The target is arsenate reductase from a Myxococcales bacterium.

Target sequence: MTAPIRFIWKKSCDTCRRYKKQLDAWGVEYISREINADPLEASEIDALIGSRPVKPFLNTRNVVYRDRKLSANPPSKADAVALIAEANNLLKRPILIVDGDYVIGNDLPTAQDLLAK

Starting antibody Fv, numbered sequentially along each chain (H: heavy, L: light; target residues unprefixed): VH: EVQLVESGGGLVQPGRSLRLSCAASGFIFKYYDMHWARQVPGKGLEWVSGIDYDGSFIEYADSVKGRFAMSRDNAKNSLYLEMNSLRTEDTALYYCAKLEDEDVEDGDAALDVWGQGTTVTVSS VL: DIQMTQSPSSLSASVGDRVTITCRASQSVDLFVSWYQQKPGKAPKLLINSASILASGVPPWFSGSGSGTDFTLTISSLQPEDFATYYCQQTSSTSKTFGQGTKVEIK

The two are predicted to dock like this:
Amino acid sequence: MTAPIRFIWKKSCDTCRRYKKQLDAWGVEYISREINADPLEASEIDALIGSRPVKPFLNTRNVVYRDRKLSANPPSKADAVALIAEANNLLKRPILIVDGDYVIGNDLPTAQDLLAK
Amino acid sequence: EVQLVESGGGLVQPGRSLRLSCAASGFIFKYYDMHWARQVPGKGLEWVSGIDYDGSFIEYADSVKGRFAMSRDNAKNSLYLEMNSLRTEDTALYYCAKLEDEDVEDGDAALDVWGQGTTVTVSS
Amino acid sequence: DIQMTQSPSSLSASVGDRVTITCRASQSVDLFVSWYQQKPGKAPKLLINSASILASGVPPWFSGSGSGTDFTLTISSLQPEDFATYYCQQTSSTSKTFGQGTKVEIK
Repeated sequence: MTAPIRFIWKKSCDTCRRYKKQLDAWGVEYISREINADPLEASEIDALIGSRPVKPFLNTRNVVYRDRKLSANPPSKADAVALIAEANNLLKRPILIVDGDYVIGNDLPTAQDLLAK
Repeated sequence: EVQLVESGGGLVQPGRSLRLSCAASGFIFKYYDMHWARQVPGKGLEWVSGIDYDGSFIEYADSVKGRFAMSRDNAKNSLYLEMNSLRTEDTALYYCAKLEDEDVEDGDAALDVWGQGTTVTVSS
Repeated sequence: DIQMTQSPSSLSASVGDRVTITCRASQSVDLFVSWYQQKPGKAPKLLINSASILASGVPPWFSGSGSGTDFTLTISSLQPEDFATYYCQQTSSTSKTFGQGTKVEIK
């Protein structure tokens, strides 16, 4: 394992707390970013998404997603970055990053498989 | 508008089983975590169980763990509580409740809409 | 499960009184306490989320405060419609335990 594992989460999010509890129970060492206390800025969100598709990073249950009808009107990366920077709750959480591989959302089975490698 | 209607309560003997249903309308059910709570006569509210919007995670109060099974059918806008090995202390009015729809917090556990409840009586 | 202990169990008050109800958690729950109002024969109604955030449509004479283990619901000037039972609930853990309730009765 050549790079630190990164974990982006919100402590007010029940899913994120369960996910973090499982990572800790597995004994995983990681660097965490709790985005209520330390919100992501546009440049950080831009780097986080990189050249990846935008849609997996969007929280489809968020009111901004529904009100702006983002399912029917997918944003460009630039627009998505601006929207998430304005309202971090539009970012899907948690996000686990293991050697450049991303696990986005509540997917502990994929996380477990990735961490075993 | 937003409505939750519980059903399936009744009188049962200890050791028997009962299945509660909660019919949801007026909101997009599959976006919301759902919970069961109960109110035992002579006592206050007791949280019973909760289920994530997609059914991927379910938690139970210690008092019912191993005996109750919660489930949901998002295609039918329905929530269920299967109660097995019932005890007299399970006698209560059972509510289903919906998690708040505020856009600030995903997965926030504040329960903003409650049904009217269905009564379960466990008695010899 | 995290225990939530409310105090007092009941109280008598007059219209216009300031009422305080406390809730203590058996371990830290950060800010993750909600408050509910329940009138006889009715389902509970959400008053406060995350210790201090008023739910939509809740009158401004309700307020909440606290963090960690100690939380307070305050009714700054009790109205006739506020005679009810009040419950705290912790939402920090996956098991969302309620306090035992505080009944506010007319004096």

All structures and binding outcomes here are computed predictions, not measurements.

## Variant 1

The replacements are Y to Q at position H:31 and D to W at L:30. The tyrosine rests against R66 and hydrogen-bonds to R61 through its backbone; the aspartate forms a salt bridge with K11. The pair leaves a much weaker predicted binder. No reliable binding geometry emerges, so contacts cannot explain the loss, and the starting design remains the working design.

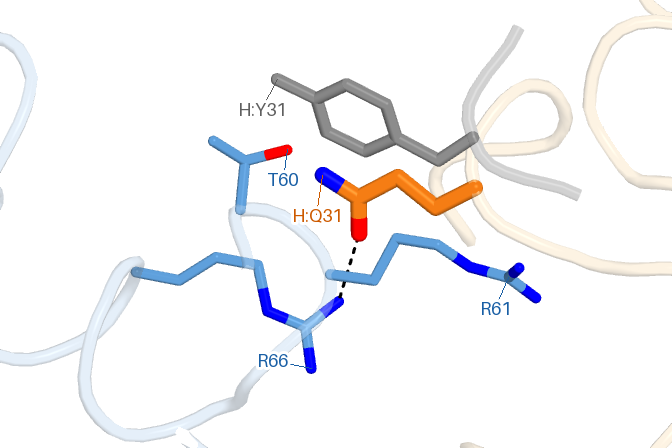
Y to Q at H:31 near T60, R61 and R66, with the old side chain gray, the new orange and the target blue. Only one of the repeated predictions is pictured each time, with dashes for its possible hydrogen bonds; the text follows the consensus of the predictions, so the two can differ.

## Variant 2

This variant combines Y to F at H:31, E to H at H:102, D to K at H:106 and L to D at L:31. Apart from the tyrosine, only H:D106 reaches the target, grazing S12 and N89. The changes render the binder stickier in the prediction, and it becomes the working design. H:F31 and H:H102 both lie against R61, although L:D30 loses K11. Flat rings suit arginine's planar end, which may explain the gain, but no replacement is isolated.

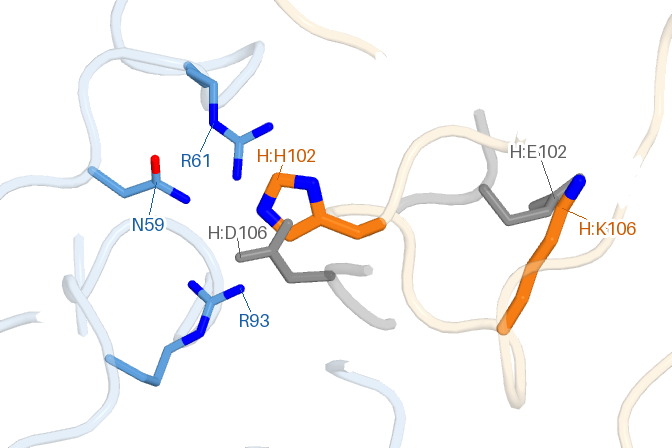
E to H at H:102 and D to K at H:106 with N59, R61 and R93, the old binder overlaid on the new pose.

## Variant 3

The replacements are F to W at H:57, D to R at H:103, S to D at L:92 and S to Y at L:93. H:F57 touches R18, H:D103 engages N62, N89 and R93, and the serines have only marginal contacts. When these are applied, binding should weaken sharply. The binder shifts pose, with H:W57 against W9, K11 and R17 and H:R103 beside R18, where repulsion plausibly contributes.

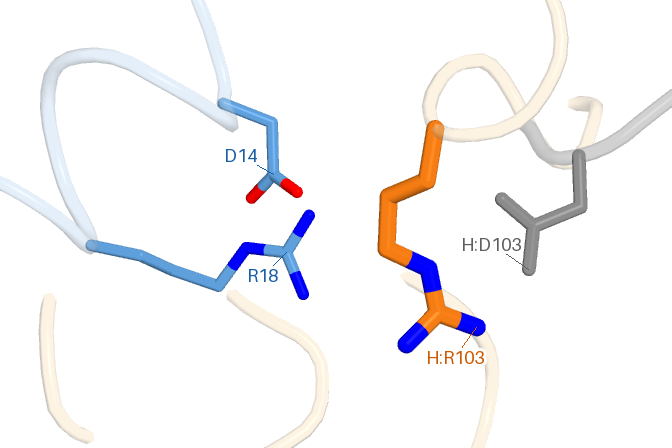
D to R at H:103 with D14 and R18, the old binder overlaid on the new pose.

## Variant 4

D to N at H:103 alters the residue paired with R93, while A to V at H:109 enlarges one that skims S12. The predicted binder is much weaker. H:N103 meets V63 and H:V109 meets S12, but H:D108 and L:F32 both lose R17. Valine may crowd the loop, or the lost charge may matter in this setting.

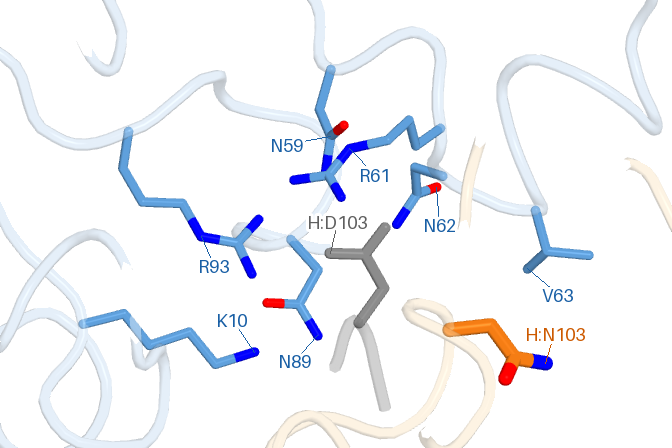
D to N at H:103 among K10, N59, R61, N62, V63, N89 and R93.

## Variant 5

Here the replacements are I to V at H:28, D to H at H:108 and F to M at L:32. The old residues respectively brush R66, pair with R17, and lie against K11 and R17. The modelled binder becomes less sticky. L:M32 keeps both contacts, but H:V28 loses R66 and H:H108 trades its salt bridge for contact with S12, possibly a poor exchange on this basic surface.

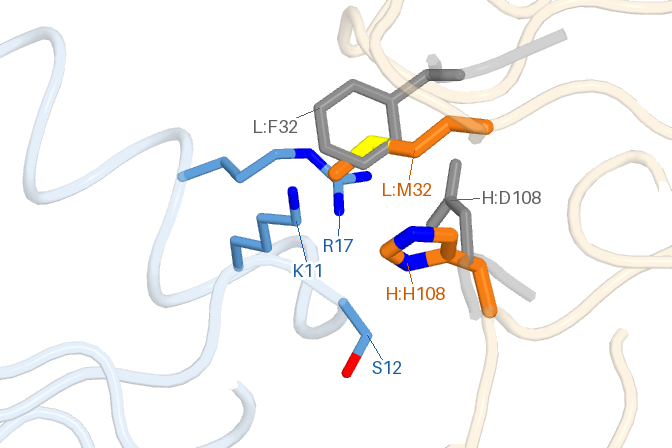
F to M at L:32 and D to H at H:108 with K11, S12 and R17.

## Variant 6

F to L at L:32 changes the ring against K11 and R17, and T to S at L:91 trims a residue whose backbone bonds to R17. Binding should strengthen, and this becomes the working design. L:L32 touches K11 and S12, L:S91 keeps its bond, and H:H102 gains a backbone bond to N62. The smaller side chains may let the heavy-chain loop settle better, even though H:D108 loses R17.

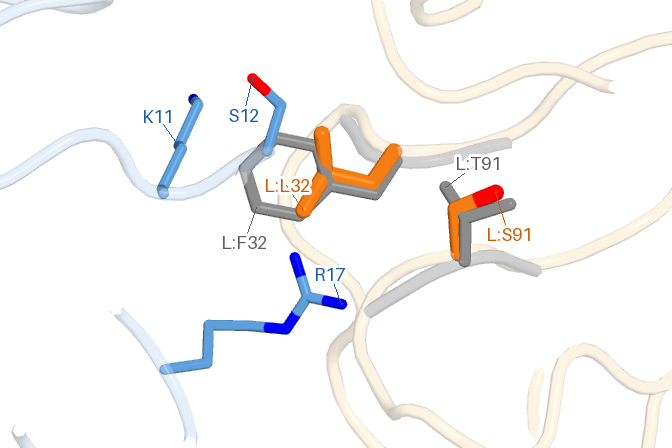
F to L at L:32 and T to S at L:91 with K11, S12 and R17, the old binder overlaid on the new pose.

## Variant 7

The replacements are S to K at H:56, H to K at H:102, and S to Q at both L:92 and L:93. H:H102 engages R61, N62 and N89, L:S92 bonds to R17 through its backbone, and the other two make little or no contact. The set leaves a far weaker predicted binder. H:K102 puts positive charge beside R61, L:Q92 loses the bond, and H:E105 leaves A87 and N88. Repulsion may be displacing the loop.

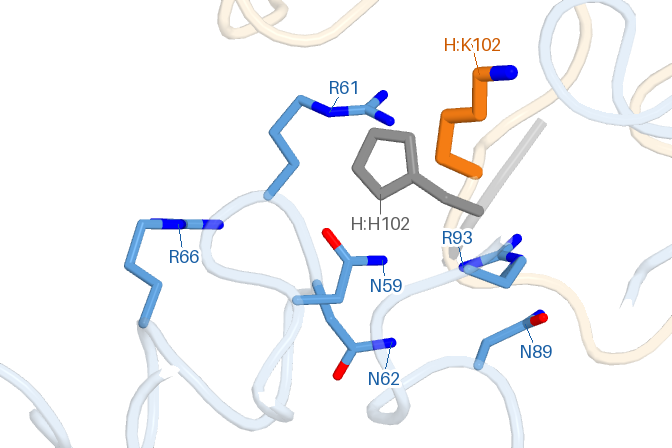
H to K at H:102 among N59, R61, N62, R66, N89 and R93.

## Variant 8

This variant makes H to E at H:102, E to I at H:105, L to F at L:32 and K to R at L:96. The old residues respectively contact R61, N62 and N89; A87 through N89; K11 and S12; and D14. Predicted stickiness falls steeply. H:E102 turns to K10, C13 and R93, L:R96 keeps D14, and H:I105 loses the target. Isoleucine cannot supply glutamate's side-chain hydrogen bonds, one likely cost.

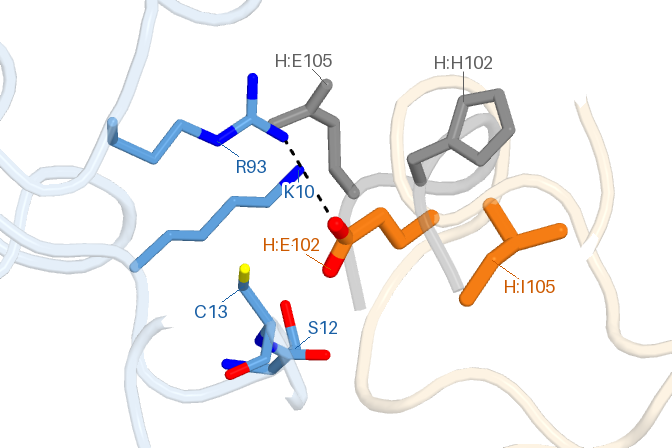
H to E at H:102 and E to I at H:105 with K10, S12, C13 and R93, the old binder overlaid on the new pose.

## Variant 9

Y to I at H:32 and K to P at H:106 accompany K to R at L:96. H:Y32 grazes R66, H:K106 has no stable contact, and L:K96 pairs with D14. With these applied, binding should weaken greatly. L:R96 lacks the salt bridge yet stays near R17, while H:H102 and H:V104 lose backbone bonds to N62 and N89. Proline may distort their loop.

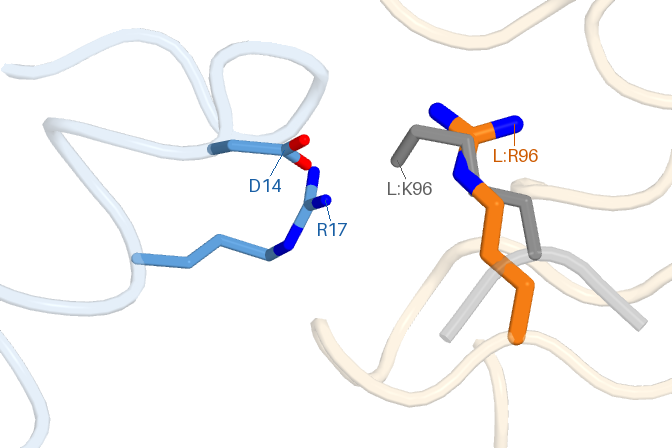
K to R at L:96 with D14 and R17.

## Variant 10

The replacements are F to Y at H:57, D to N at H:103 and L to F at H:111. H:F57 rests on R18, H:D103 now engages V63 and R66, and H:L111 has no lasting contact. They leave a stronger predicted binder, which becomes the working design. H:Y57 keeps R18, and L:T94 gains a hydrogen bond to it. H:N103 gives up the R66 salt bridge but still bonds to the V63 backbone. The same replacement appears in variant 4, so its effect apparently depends on the surrounding residues.

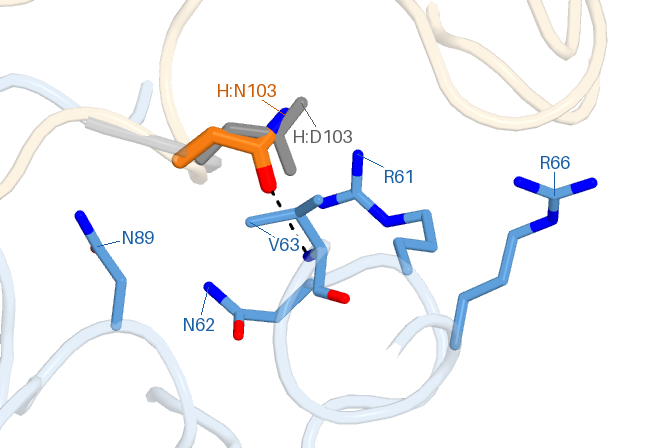
D to N at H:103 among R61, N62, V63, R66 and N89.

## Variant 11

F to I at H:31 and Y to R at H:53 replace two rings against R61, and N to R at H:103 replaces the partner of V63. These render the modelled binder far less sticky. Its placement is too uncertain to assign contacts, though adding arginines opposite an arginine-rich surface is a plausible cause.

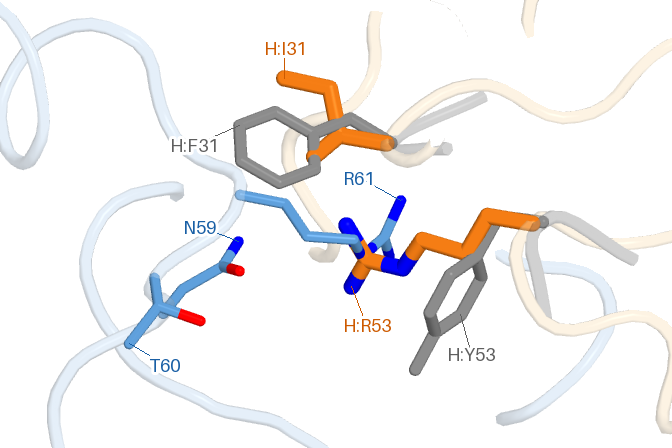
Y to R at H:53 and F to I at H:31 with N59, T60 and R61, the variant overlaid on the earlier pose.

## Variant 12

This variant combines F to Q at H:31, D to W at H:52, H to D at H:102 and N to Y at H:103. H:F31 and H:H102 touch R61, H:D52 pairs with R18, and H:N103 bonds to V63. Binding should weaken markedly. H:Q31 keeps R61, but H:D102 leaves it for K10 and R93. H:W52 and H:Y103 still touch their partners without the polar bonds, suggesting that bulk is a poor substitute.

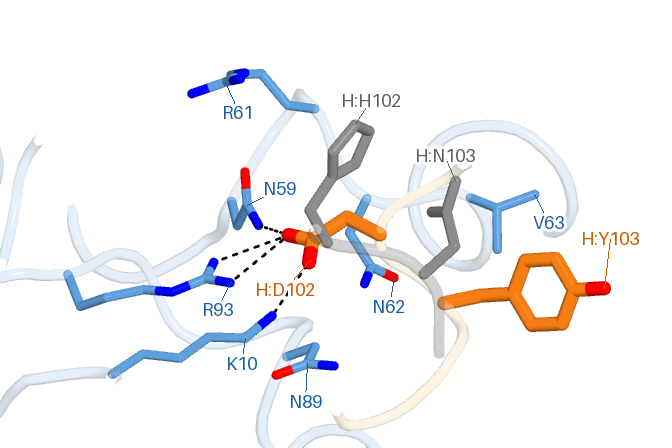
H to D at H:102 and N to Y at H:103 among K10, N59, R61, N62, V63, N89 and R93.

## Variant 13

The replacements are Y to F at H:57, E to D at H:105 and L to P at L:32, whose old residues touch R18, A87 through N89, and S12, respectively. The result is a much weaker predicted binder. H:F57 keeps R18, H:D105 keeps most contacts but loses one hydrogen bond to N89, and L:P32 loses S12. These modest changes do not clearly explain so large a drop.

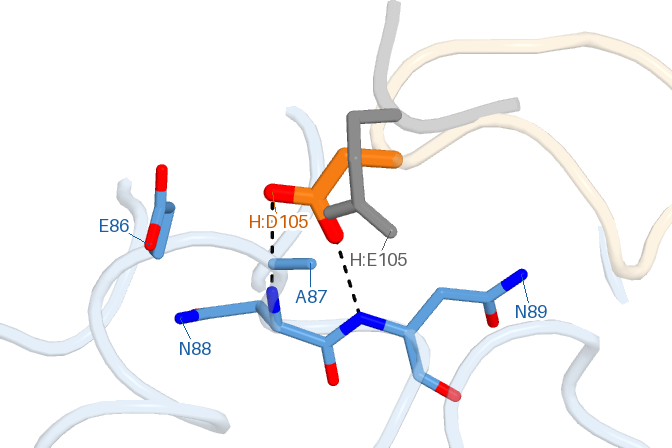
E to D at H:105 with E86, A87, N88 and N89.

## Variant 14

F to Y at H:31, D to E at H:52 and K to R at L:96 alter the partners of R61, R18 and D14. They render the binder far less sticky in the model. Both salt bridges survive, but H:Y31 loses its backbone bond to R61 and L:T94 its bond to R18. The slightly larger side chains may disturb a close fit.

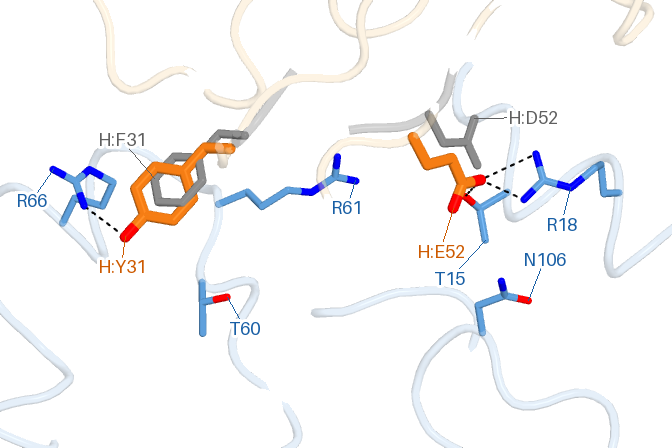
F to Y at H:31 and D to E at H:52 with T15, R18, T60, R61, R66 and N106.

## Variant 15

D to E at H:101 lengthens a residue with backbone bonds to K10 and R93, and A to W at H:109 enlarges one against S12. When both are applied, binding should weaken. H:W109 keeps S12, while H:E101 exchanges its bonds for one to N89, suggesting that added bulk shifts the loop.

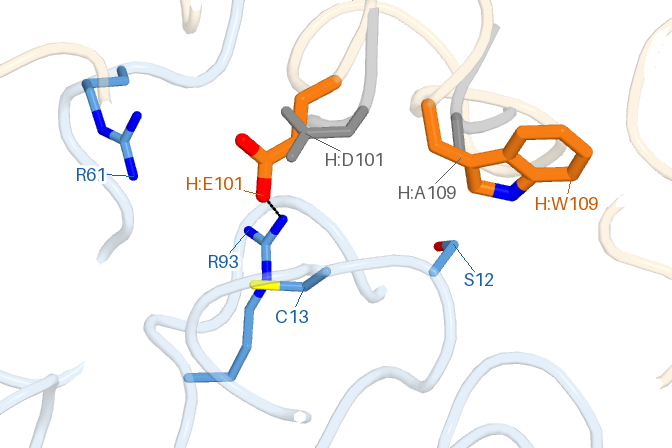
D to E at H:101 and A to W at H:109 with S12, C13, R61 and R93.

## Variant 16

The replacements are F to S at H:31 and S to Y at L:91, residues with backbone bonds to R61 and R17, respectively. They leave a much weaker predicted binder. H:S31 retains its contacts without a ring, while L:Y91 loses R17 and only skims S12 and D14. Tyrosine may be too large here.

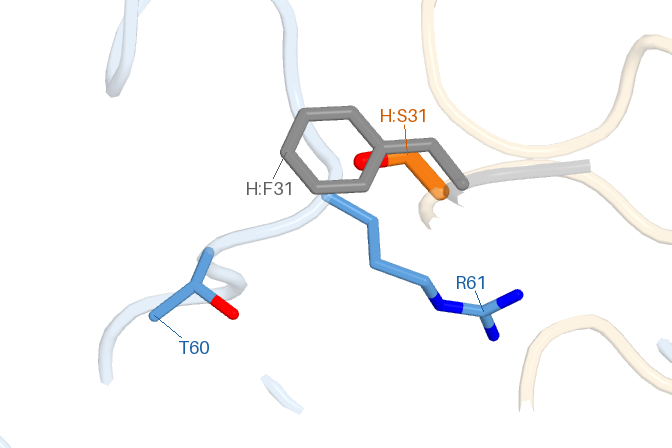
F to S at H:31 with T60 and R61.

## What the predictions favor

The best design is variant 10, which also carries the replacements of variants 2 and 6. It is predicted to bind far better than the start, with a confidently modelled interface.

Final sequence: VH: EVQLVESGGGLVQPGRSLRLSCAASGFIFKFYDMHWARQVPGKGLEWVSGIDYDGSYIEYADSVKGRFAMSRDNAKNSLYLEMNSLRTEDTALYYCAKLEDHNVEKGDAAFDVWGQGTTVTVSS VL: DIQMTQSPSSLSASVGDRVTITCRASQSVDDLVSWYQQKPGKAPKLLINSASILASGVPPWFSGSGSGTDFTLTISSLQPEDFATYYCQQSSSTSKTFGQGTKVEIK

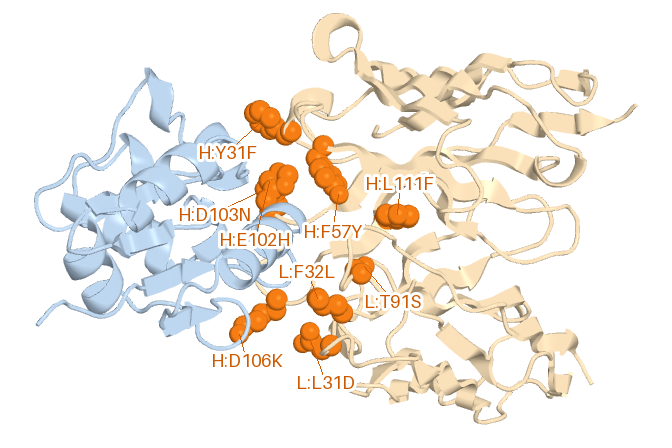
The final complex, with the target pale blue, the binder pale orange and side chains differing from the start as orange spheres.

Because replacements come in groups, individual preferences remain inferences. The predictions favor rings around R61, supplied by H:F31, H:Y53 and H:H102, and a combination of acid, ring and hydroxyl at R18, supplied by H:D52, H:Y57 and L:T94. Acids at H:108 and L:31 meet K10 and K11, while lysine at L:96 pairs with D14.

The third heavy-chain loop carries many of the hydrogen bonds: H:D101 to K10 and R93, H:N103 to V63, and H:E105 to N88 and N89. Compact residues appear to suit S12 and R17, with alanine at H:109, leucine at L:32 and serines at L:91 and L:92.

The predictions disfavor variants with added bulk at those compact sites, new positive charge at H:53, H:102 or H:103, arginine at L:96, or proline at H:106 or L:32. On this largely basic surface, extra acid is no guarantee either: both variants that replace H:H102 with an acid gain salt bridges, lose its contact with R61 and are predicted to bind far more weakly.